Nanobody replacements at a MarR family regulator interface

The target, a MarR family winged helix-turn-helix transcriptional regulator from Phenylobacterium sp.: MRARSSLLRALMEFHALHPGVTLHQVIAFLHVAEGEGQAVCDIAAATRFTQSTASRSLRANGPPDSDWAAMPALGLLEAYLAEWDGRSHQIFLSEKGRALCDVLDRIAGEARLLRPPGRRMSRAADAH

The starting nanobody: EVQLVESGGGLVQAGGSLRLSCVASGITIKHNFLAWYRQPPGNERDWVATIGAIGINYADSVKGRFTVSRDNAKNTLYLQMNSLEPEDTATYYCWDFNNDIWGQGTLVTVSS

This is the structural model for those sequences.
Amino acid sequence: MRARSSLLRALMEFHALHPGVTLHQVIAFLHVAEGEGQAVCDIAAATRFTQSTASRSLRANGPPDSDWAAMPALGLLEAYLAEWDGRSHQIFLSEKGRALCDVLDRIAGEARLLRPPGRRMSRAADAH
Amino acid sequence: EVQLVESGGGLVQAGGSLRLSCVASGITIKHNFLAWYRQPPGNERDWVATIGAIGINYADSVKGRFTVSRDNAKNTLYLQMNSLEPEDTATYYCWDFNNDIWGQGTLVTVSS
Repeated sequence: MRARSSLLRALMEFHALHPGVTLHQVIAFLHVAEGEGQAVCDIAAATRFTQSTASRSLRANGPPDSDWAAMPALGLLEAYLAEWDGRSHQIFLSEKGRALCDVLDRIAGEARLLRPPGRRMSRAADAH
Repeated sequence: EVQLVESGGGLVQAGGSLRLSCVASGITIKHNFLAWYRQPPGNERDWVATIGAIGINYADSVKGRFTVSRDNAKNTLYLQMNSLEPEDTATYYCWDFNNDIWGQGTLVTVSS
């Protein structure tokens, strides 16, 4: 029986949502998770994505029944028009997005290493 | 001791339905990444469905016919199989990714 690392388990949770999920989509979601209410340009600056890549990546997290969303429409983020200009979207976690954050935080809190120290001993035995 | 035990397999006519169960003991499967696989006679084990803490996904061949779910109170993973076809004949296994444990399997036979 093999213990699974926290990072692998976290990535598998995204894969379970959609097998075609991209790294850009994951990164965009996590940036919103750390700071809700950001605009697309704020996310682009923080990630160093282009504006178009940031926009597509955020929309891919949008609700499946929304005109704002793009495929795969994971449902993890919601967009609202800013009150001050009515044109720019502010990006927030959905209820599903908050649930995923709770799961990811619990996984991360377990702090299981990719390469636990005890496994190094068995590799030395196979050299000859 | 940690175990996964599948049940609910059997012989069913094409177009019929079955519900498979996978009961976990020695571990809690709440929030675990779990999957169903199947092994047709004489073939390799194929992925069927995955259920993460919040996400669910299916192989194209079963999408719309099979539904995976879990009951945390019973520590049990389910696979509801509807509109069964002869090509669904296989031994079905549950898998807990988090602990890397497989069940022993339950045989499903779908006759024409």

The site combined the target's arginine-rich N-terminus, a helix running through R9, M12, E13, A16 and L17, the loop after it, and a second helix bearing L100, V103 and R106. The nanobody's CDR3 met the N-terminal end, while CDR1 and CDR2 lay across the helices. Numbering is sequential along each chain, not by an antibody scheme. All structures and binding effects here were computed, and none was measured in a laboratory.

1. D100->R in CDR3 was predicted to be neutral. The aspartate had formed salt bridges with target R2 and R4. Arginine gave these up and brought like charge near R4, but hydrogen-bonded to the R2 backbone and touched M1, which may have compensated. The starting sequence remained the working design.

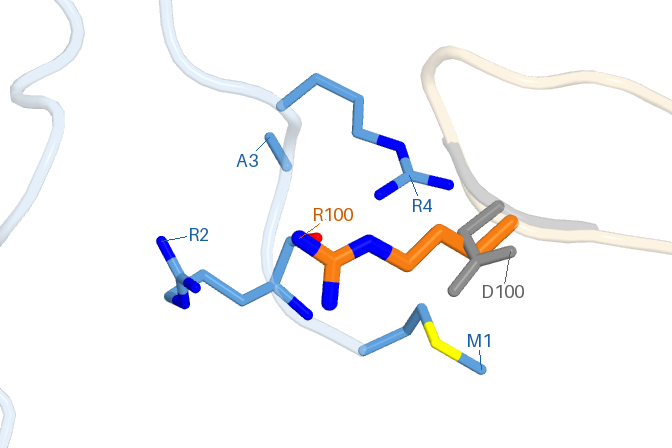
D100->R near target M1, R2, A3 and R4, with the old side chain gray, the new one orange and target residues blue. Each close-up shows one of several predicted models, with close polar atoms joined by dashes; the text counts only contacts that most of the models share.

2. With F33->D+G55->Q+N99->L, one replacement in each CDR, predicted binding was much weaker. The mutant could not be placed reliably on the target. F33 had covered target M12 and A16, a nonpolar surface that probably suits aspartate poorly, but the changes at G55 (beside L17) and N99 (against M1) could also have been responsible.

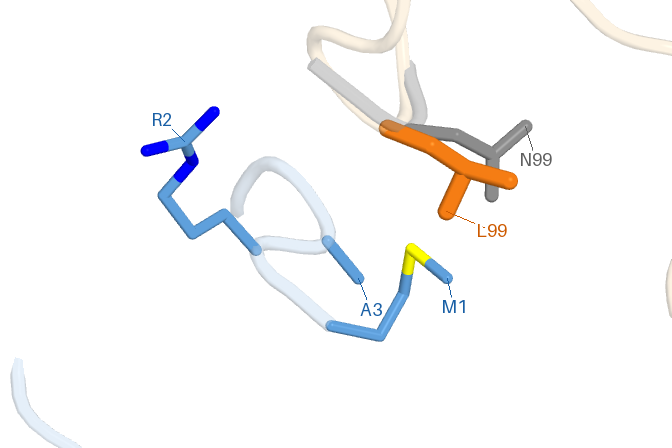
N99->L beside target M1, R2 and A3.

3. F33->N+A53->H+F97->Y, again spanning the CDRs, was less likely to bind, by the model. The nanobody shifted: N33 and H53 hydrogen-bonded to target E13, and Y97 left R4 and R9 to bond with H15. The new polar contacts apparently did not make up for those lost, including binder H31 against R106 and the D100 salt bridge to R2.

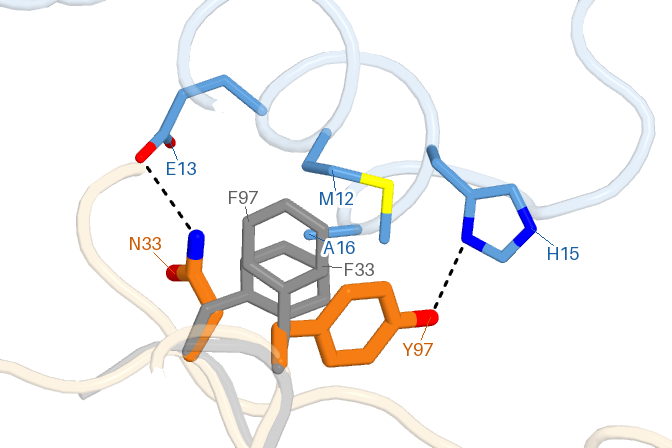
F97->Y and F33->N near target M12, E13, H15 and A16, with the old binder laid onto the new pose.

4. I54->L+G55->R+F97->P, in CDR2 and CDR3, was predicted to be strongly deleterious. No dependable binding geometry emerged. F97 had rested against target R4, L8, R9 and M12, with a backbone hydrogen bond to R4. Proline removes the aromatic ring and constrains the backbone, making it a plausible culprit, though it was not tested alone.

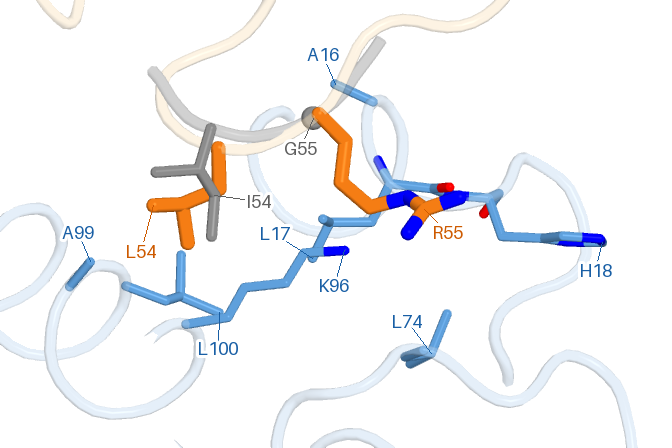
I54->L and G55->R near target L17, K96 and L100, with the mutant laid onto the earlier design's pose.

5. F97->E alone was expected to reduce affinity sharply. Again the model found no trustworthy complex. Despite the target arginines nearby, this CDR3 position seemed to need a ring that could cover M12 and the hydrocarbon part of R4, rather than a negative charge.

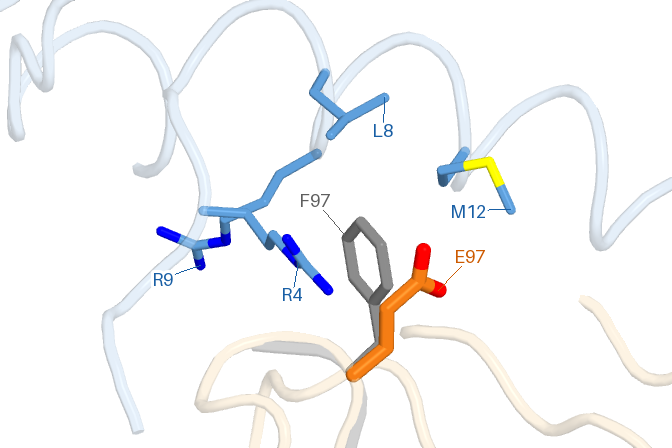
F97->E among target R4, L8, R9 and M12.

6. Predicted binding was weaker for N98->R, the next position in CDR3. Asparagine had lain against target R9. Arginine gained a salt bridge to E110 and a backbone bond to R4, but sat close to both R9 and R112, and that repulsion probably outweighed the gains.

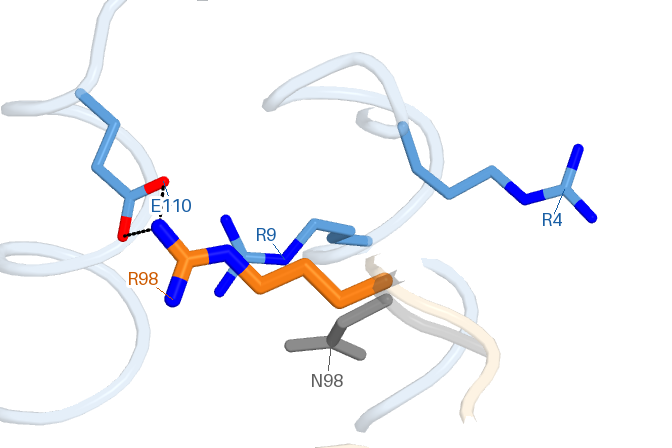
N98->R near target R4, R9 and E110.

7. N98->D was expected to enhance affinity. Aspartate kept roughly the shape of asparagine while adding salt bridges to target R2 and R9, and its backbone bonded to A3. Binder H31 and F33 also reached R9, although D100 lost its bridge to R2. Charge complementarity was the likely benefit, and this mutant became the working design.

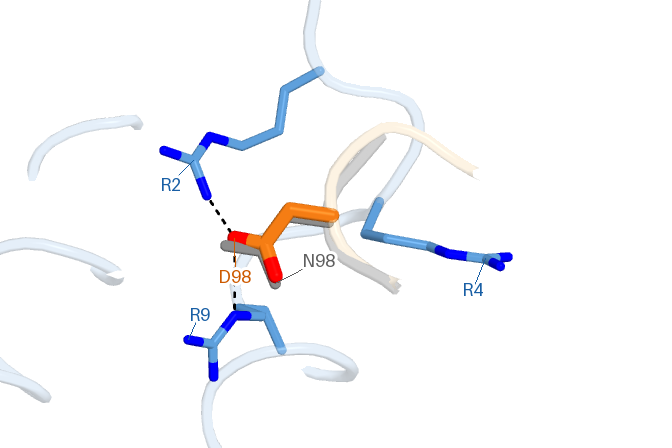
N98->D near target R2, R4 and R9.

8. F33->M in CDR1 was more likely to bind, by the model. Methionine stayed against target R9 and M12 and traded A16 for E13. A flexible nonpolar chain may have fitted this helix face better, but the contacts did not clearly explain the gain, since binder I56 and D98 each lost a backbone bond. M33 was carried forward alongside D98.

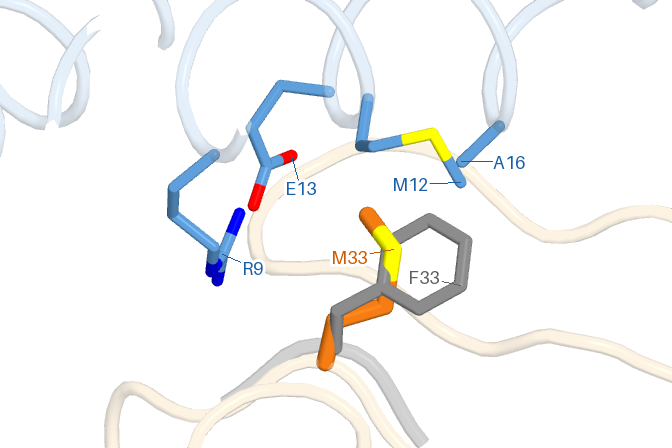
F33->M against target R9, M12, E13 and A16.

9. I54->L in CDR2 left predicted binding essentially unchanged. Leucine kept target K96, A99 and L100 but lost L17 and V103, while binder I56 regained its backbone bond to A16. This largely hydrophobic patch seemed to accept either isomer. The working design stayed as it was.

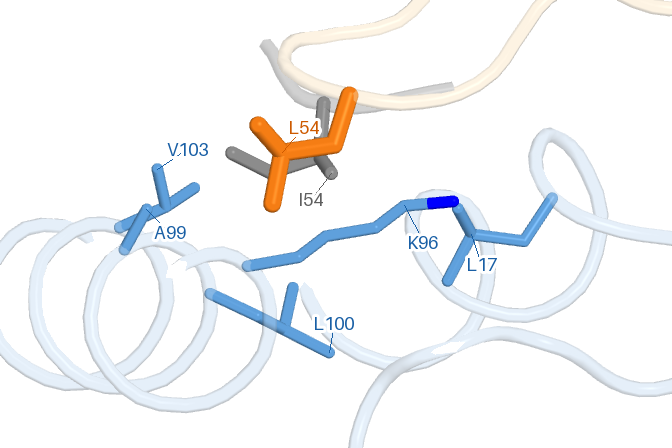
I54->L among target L17, K96, A99, L100 and V103.

10. For I54->L+N57->Q+F97->Y, in CDR2 and CDR3, predicted binding was stronger. N57 had only grazed the target, whereas the longer glutamine hydrogen-bonded to the backbone of A16 and L17 and rested against P19. Y97 kept the backbone bond to R4 and contact with M12, losing L8 and R9, and L54 touched A99 and L100. Since I54->L alone had been neutral, the gain plausibly involved Q57 or Y97, but neither was isolated. All three entered the working design.

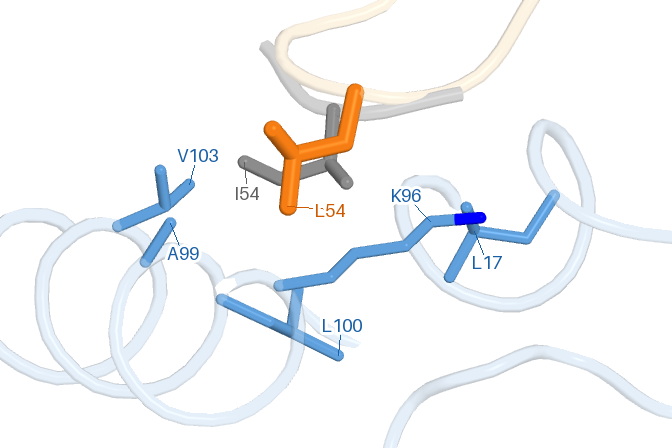
I54->L beside target A99 and L100, with L17, K96 and V103 also drawn.

11. A53->V in CDR2 was predicted to be neutral. Valine preserved the backbone hydrogen bond to target E13 and the contact with V103, and also leaned on E13. There was apparently room for a slightly larger side chain but no reward for it, so alanine stayed.

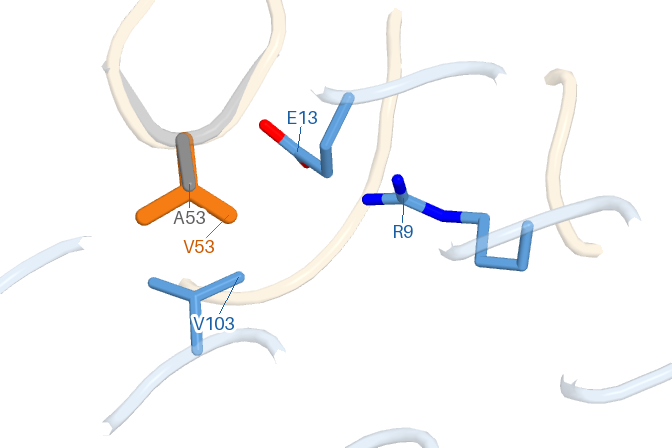
A53->V near target R9, E13 and V103.

12. D98->Q was predicted to be deleterious. Glutamine kept the backbone bond that D98 by now made to target R4, but turned the R9 salt bridge into an ordinary hydrogen bond. Binder H31 also lost its backbone bond to R9. This supported the idea that the negative charge itself mattered.

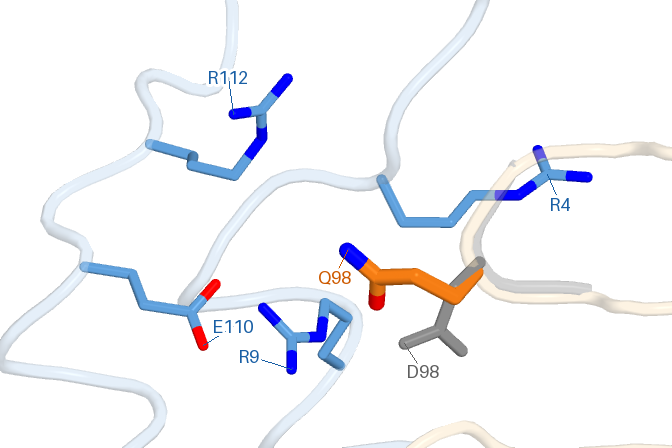
D98->Q near target R4, R9, E110 and R112.

13. L54->N made the nanobody less likely to bind, by the model. Leucine had touched target A99 and L100, while asparagine reached only L100. An amide without a hydrogen-bonding partner was probably a poor match for this nonpolar patch.

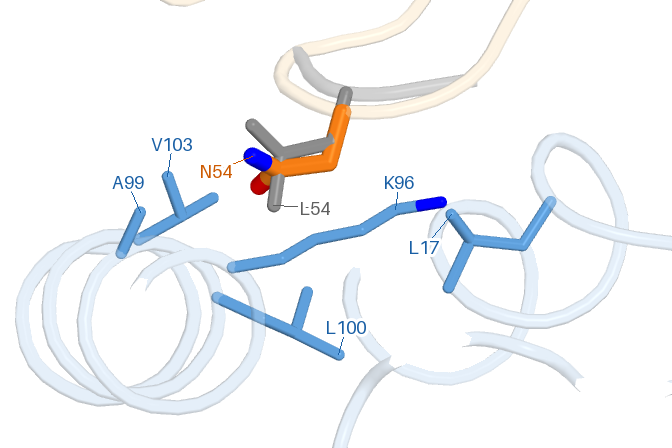
L54->N near target A99, L100 and V103.

14. N32->D+A53->V+I56->K, in CDR1 and CDR2, was expected to leave affinity about the same. D32 added a salt bridge to target R2, K56 made a backbone bond to A16, and V53 behaved as before. Binder D98, however, lost its backbone bond to R4, so gains and losses may have cancelled. None of the three was kept.

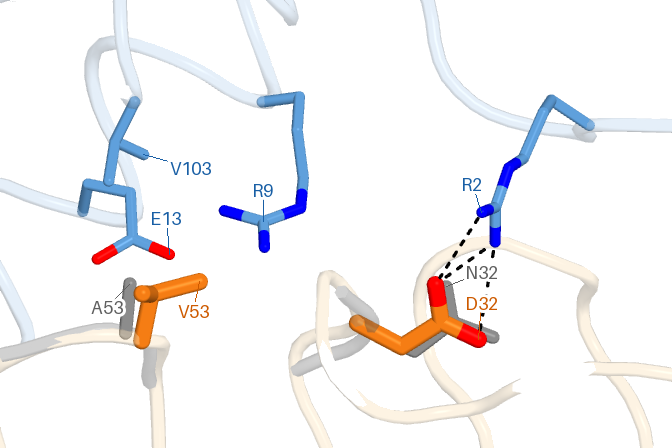
A53->V and N32->D near target R2, R9, E13 and V103.

15. Predicted binding was far weaker with A53->R. Arginine made the same contacts with target E13 and V103 that valine had, without forming a salt bridge, and binder H31 lost its backbone bond to R9. Those changes hardly explained so large a drop. Bulk or positive charge near target R106 may have contributed.

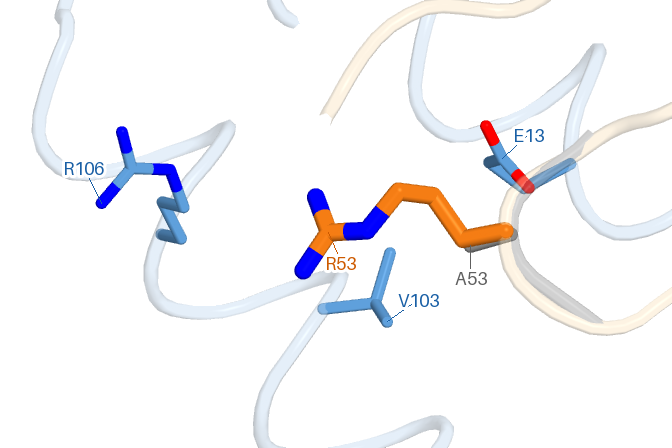
A53->R near target E13, V103 and R106.

16. Q57->Y+Y97->Q+D100->Q, in CDR2 and CDR3, was expected to reduce affinity greatly. Y57 lay against target H15, A16 and P19 but lacked glutamine's bonds to the backbone. Q97 kept its backbone bond to R4 yet no longer covered R4 or M12, and Q100 exchanged the R4 salt bridge for hydrogen bonds. Losing the ring at 97 fitted the earlier results, though the blame could not be apportioned.

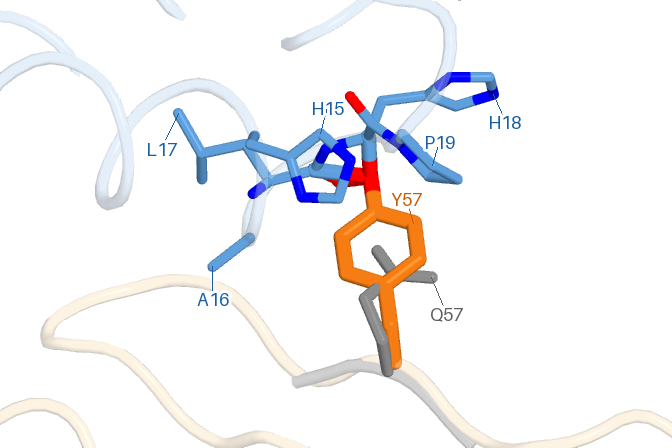
Q57->Y beside target H15, A16, L17, H18 and P19.

17. G52->M in CDR2 was predicted to be highly deleterious. Glycine had only brushed target E13 and A16, while methionine pressed against both and against L17. The added contact probably represented crowding where the loop approached the helix, or the loop may have needed glycine's backbone freedom.

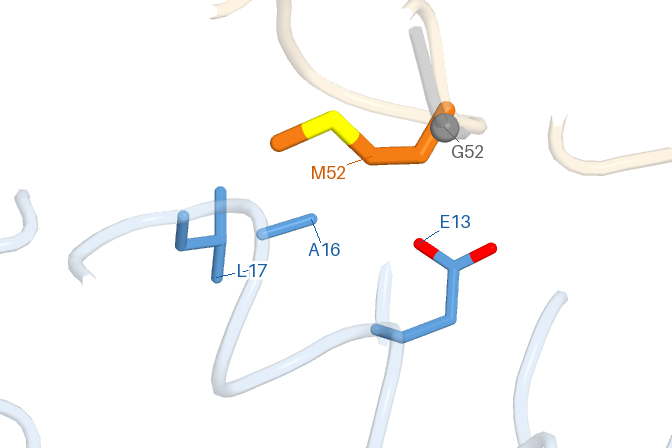
G52->M against target E13, A16 and L17.

18. H31->Y+G52->A+D98->N, one replacement per CDR, gave weaker predicted binding. Y31 still hydrogen-bonded to target R106 but lost histidine's backbone bonds to R9 and R106. A52 made as little contact as glycine had, and N98 gave up the R9 salt bridge. That last loss agreed with the other mutants at 98, although the other two replacements may have added to it.

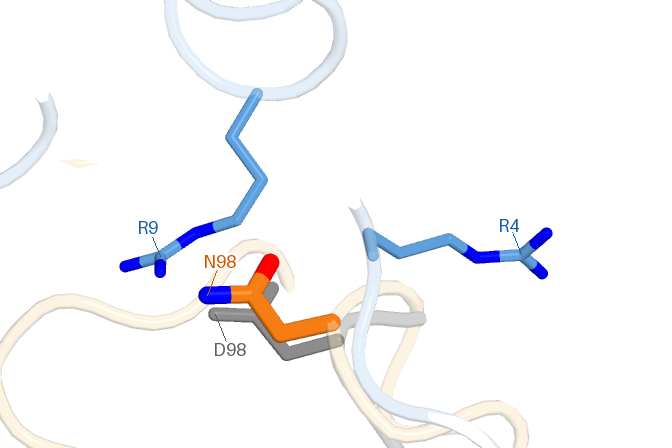
D98->N near target R4 and R9.

The best design overall was mutant 10, carrying F33->M+I54->L+N57->Q+F97->Y+N98->D. Its interface was modelled with confidence, and its predicted binding was much stronger than that of the starting nanobody.

Its sequence: EVQLVESGGGLVQAGGSLRLSCVASGITIKHNMLAWYRQPPGNERDWVATIGALGIQYADSVKGRFTVSRDNAKNTLYLQMNSLEPEDTATYYCWDYDNDIWGQGTLVTVSS

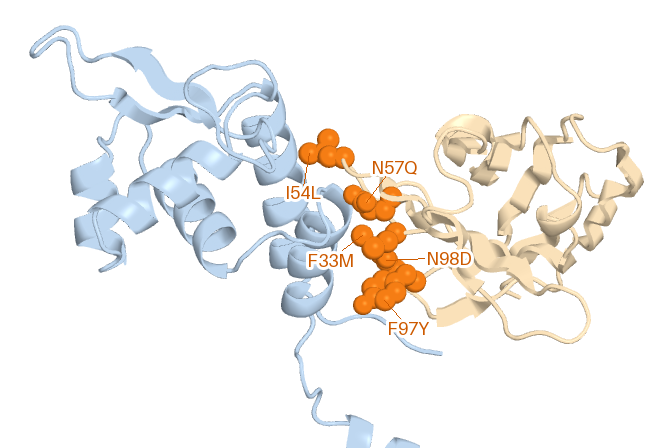
The final complex, with the target pale blue, the binder pale orange and the side chains that differ from the start as orange spheres.

Against this target, the predictions favored an aromatic residue at binder position 97, covering target R4 and M12, next to an aspartate at 98 paired with R9. Along the helices they favored methionine at 33 against M12 and E13, and leucine or isoleucine at 54 against A99 and L100. Position 52 did best left as glycine, and 53 as alanine or valine, its backbone bonded to E13. H31 at target R106 and Q57 at the A16 and L17 backbone completed the interface, though neither was tested alone. Position 100 was more forgiving, accepting arginine in the starting design.

The replacements to avoid, by the model, were glutamate at 97, positive or neutral substitutes for D98, a polar side chain at 54, and long side chains at 52 or 53. Extra contacts were not enough in themselves: the predictions favored side chains whose size and charge matched their own patch of the target.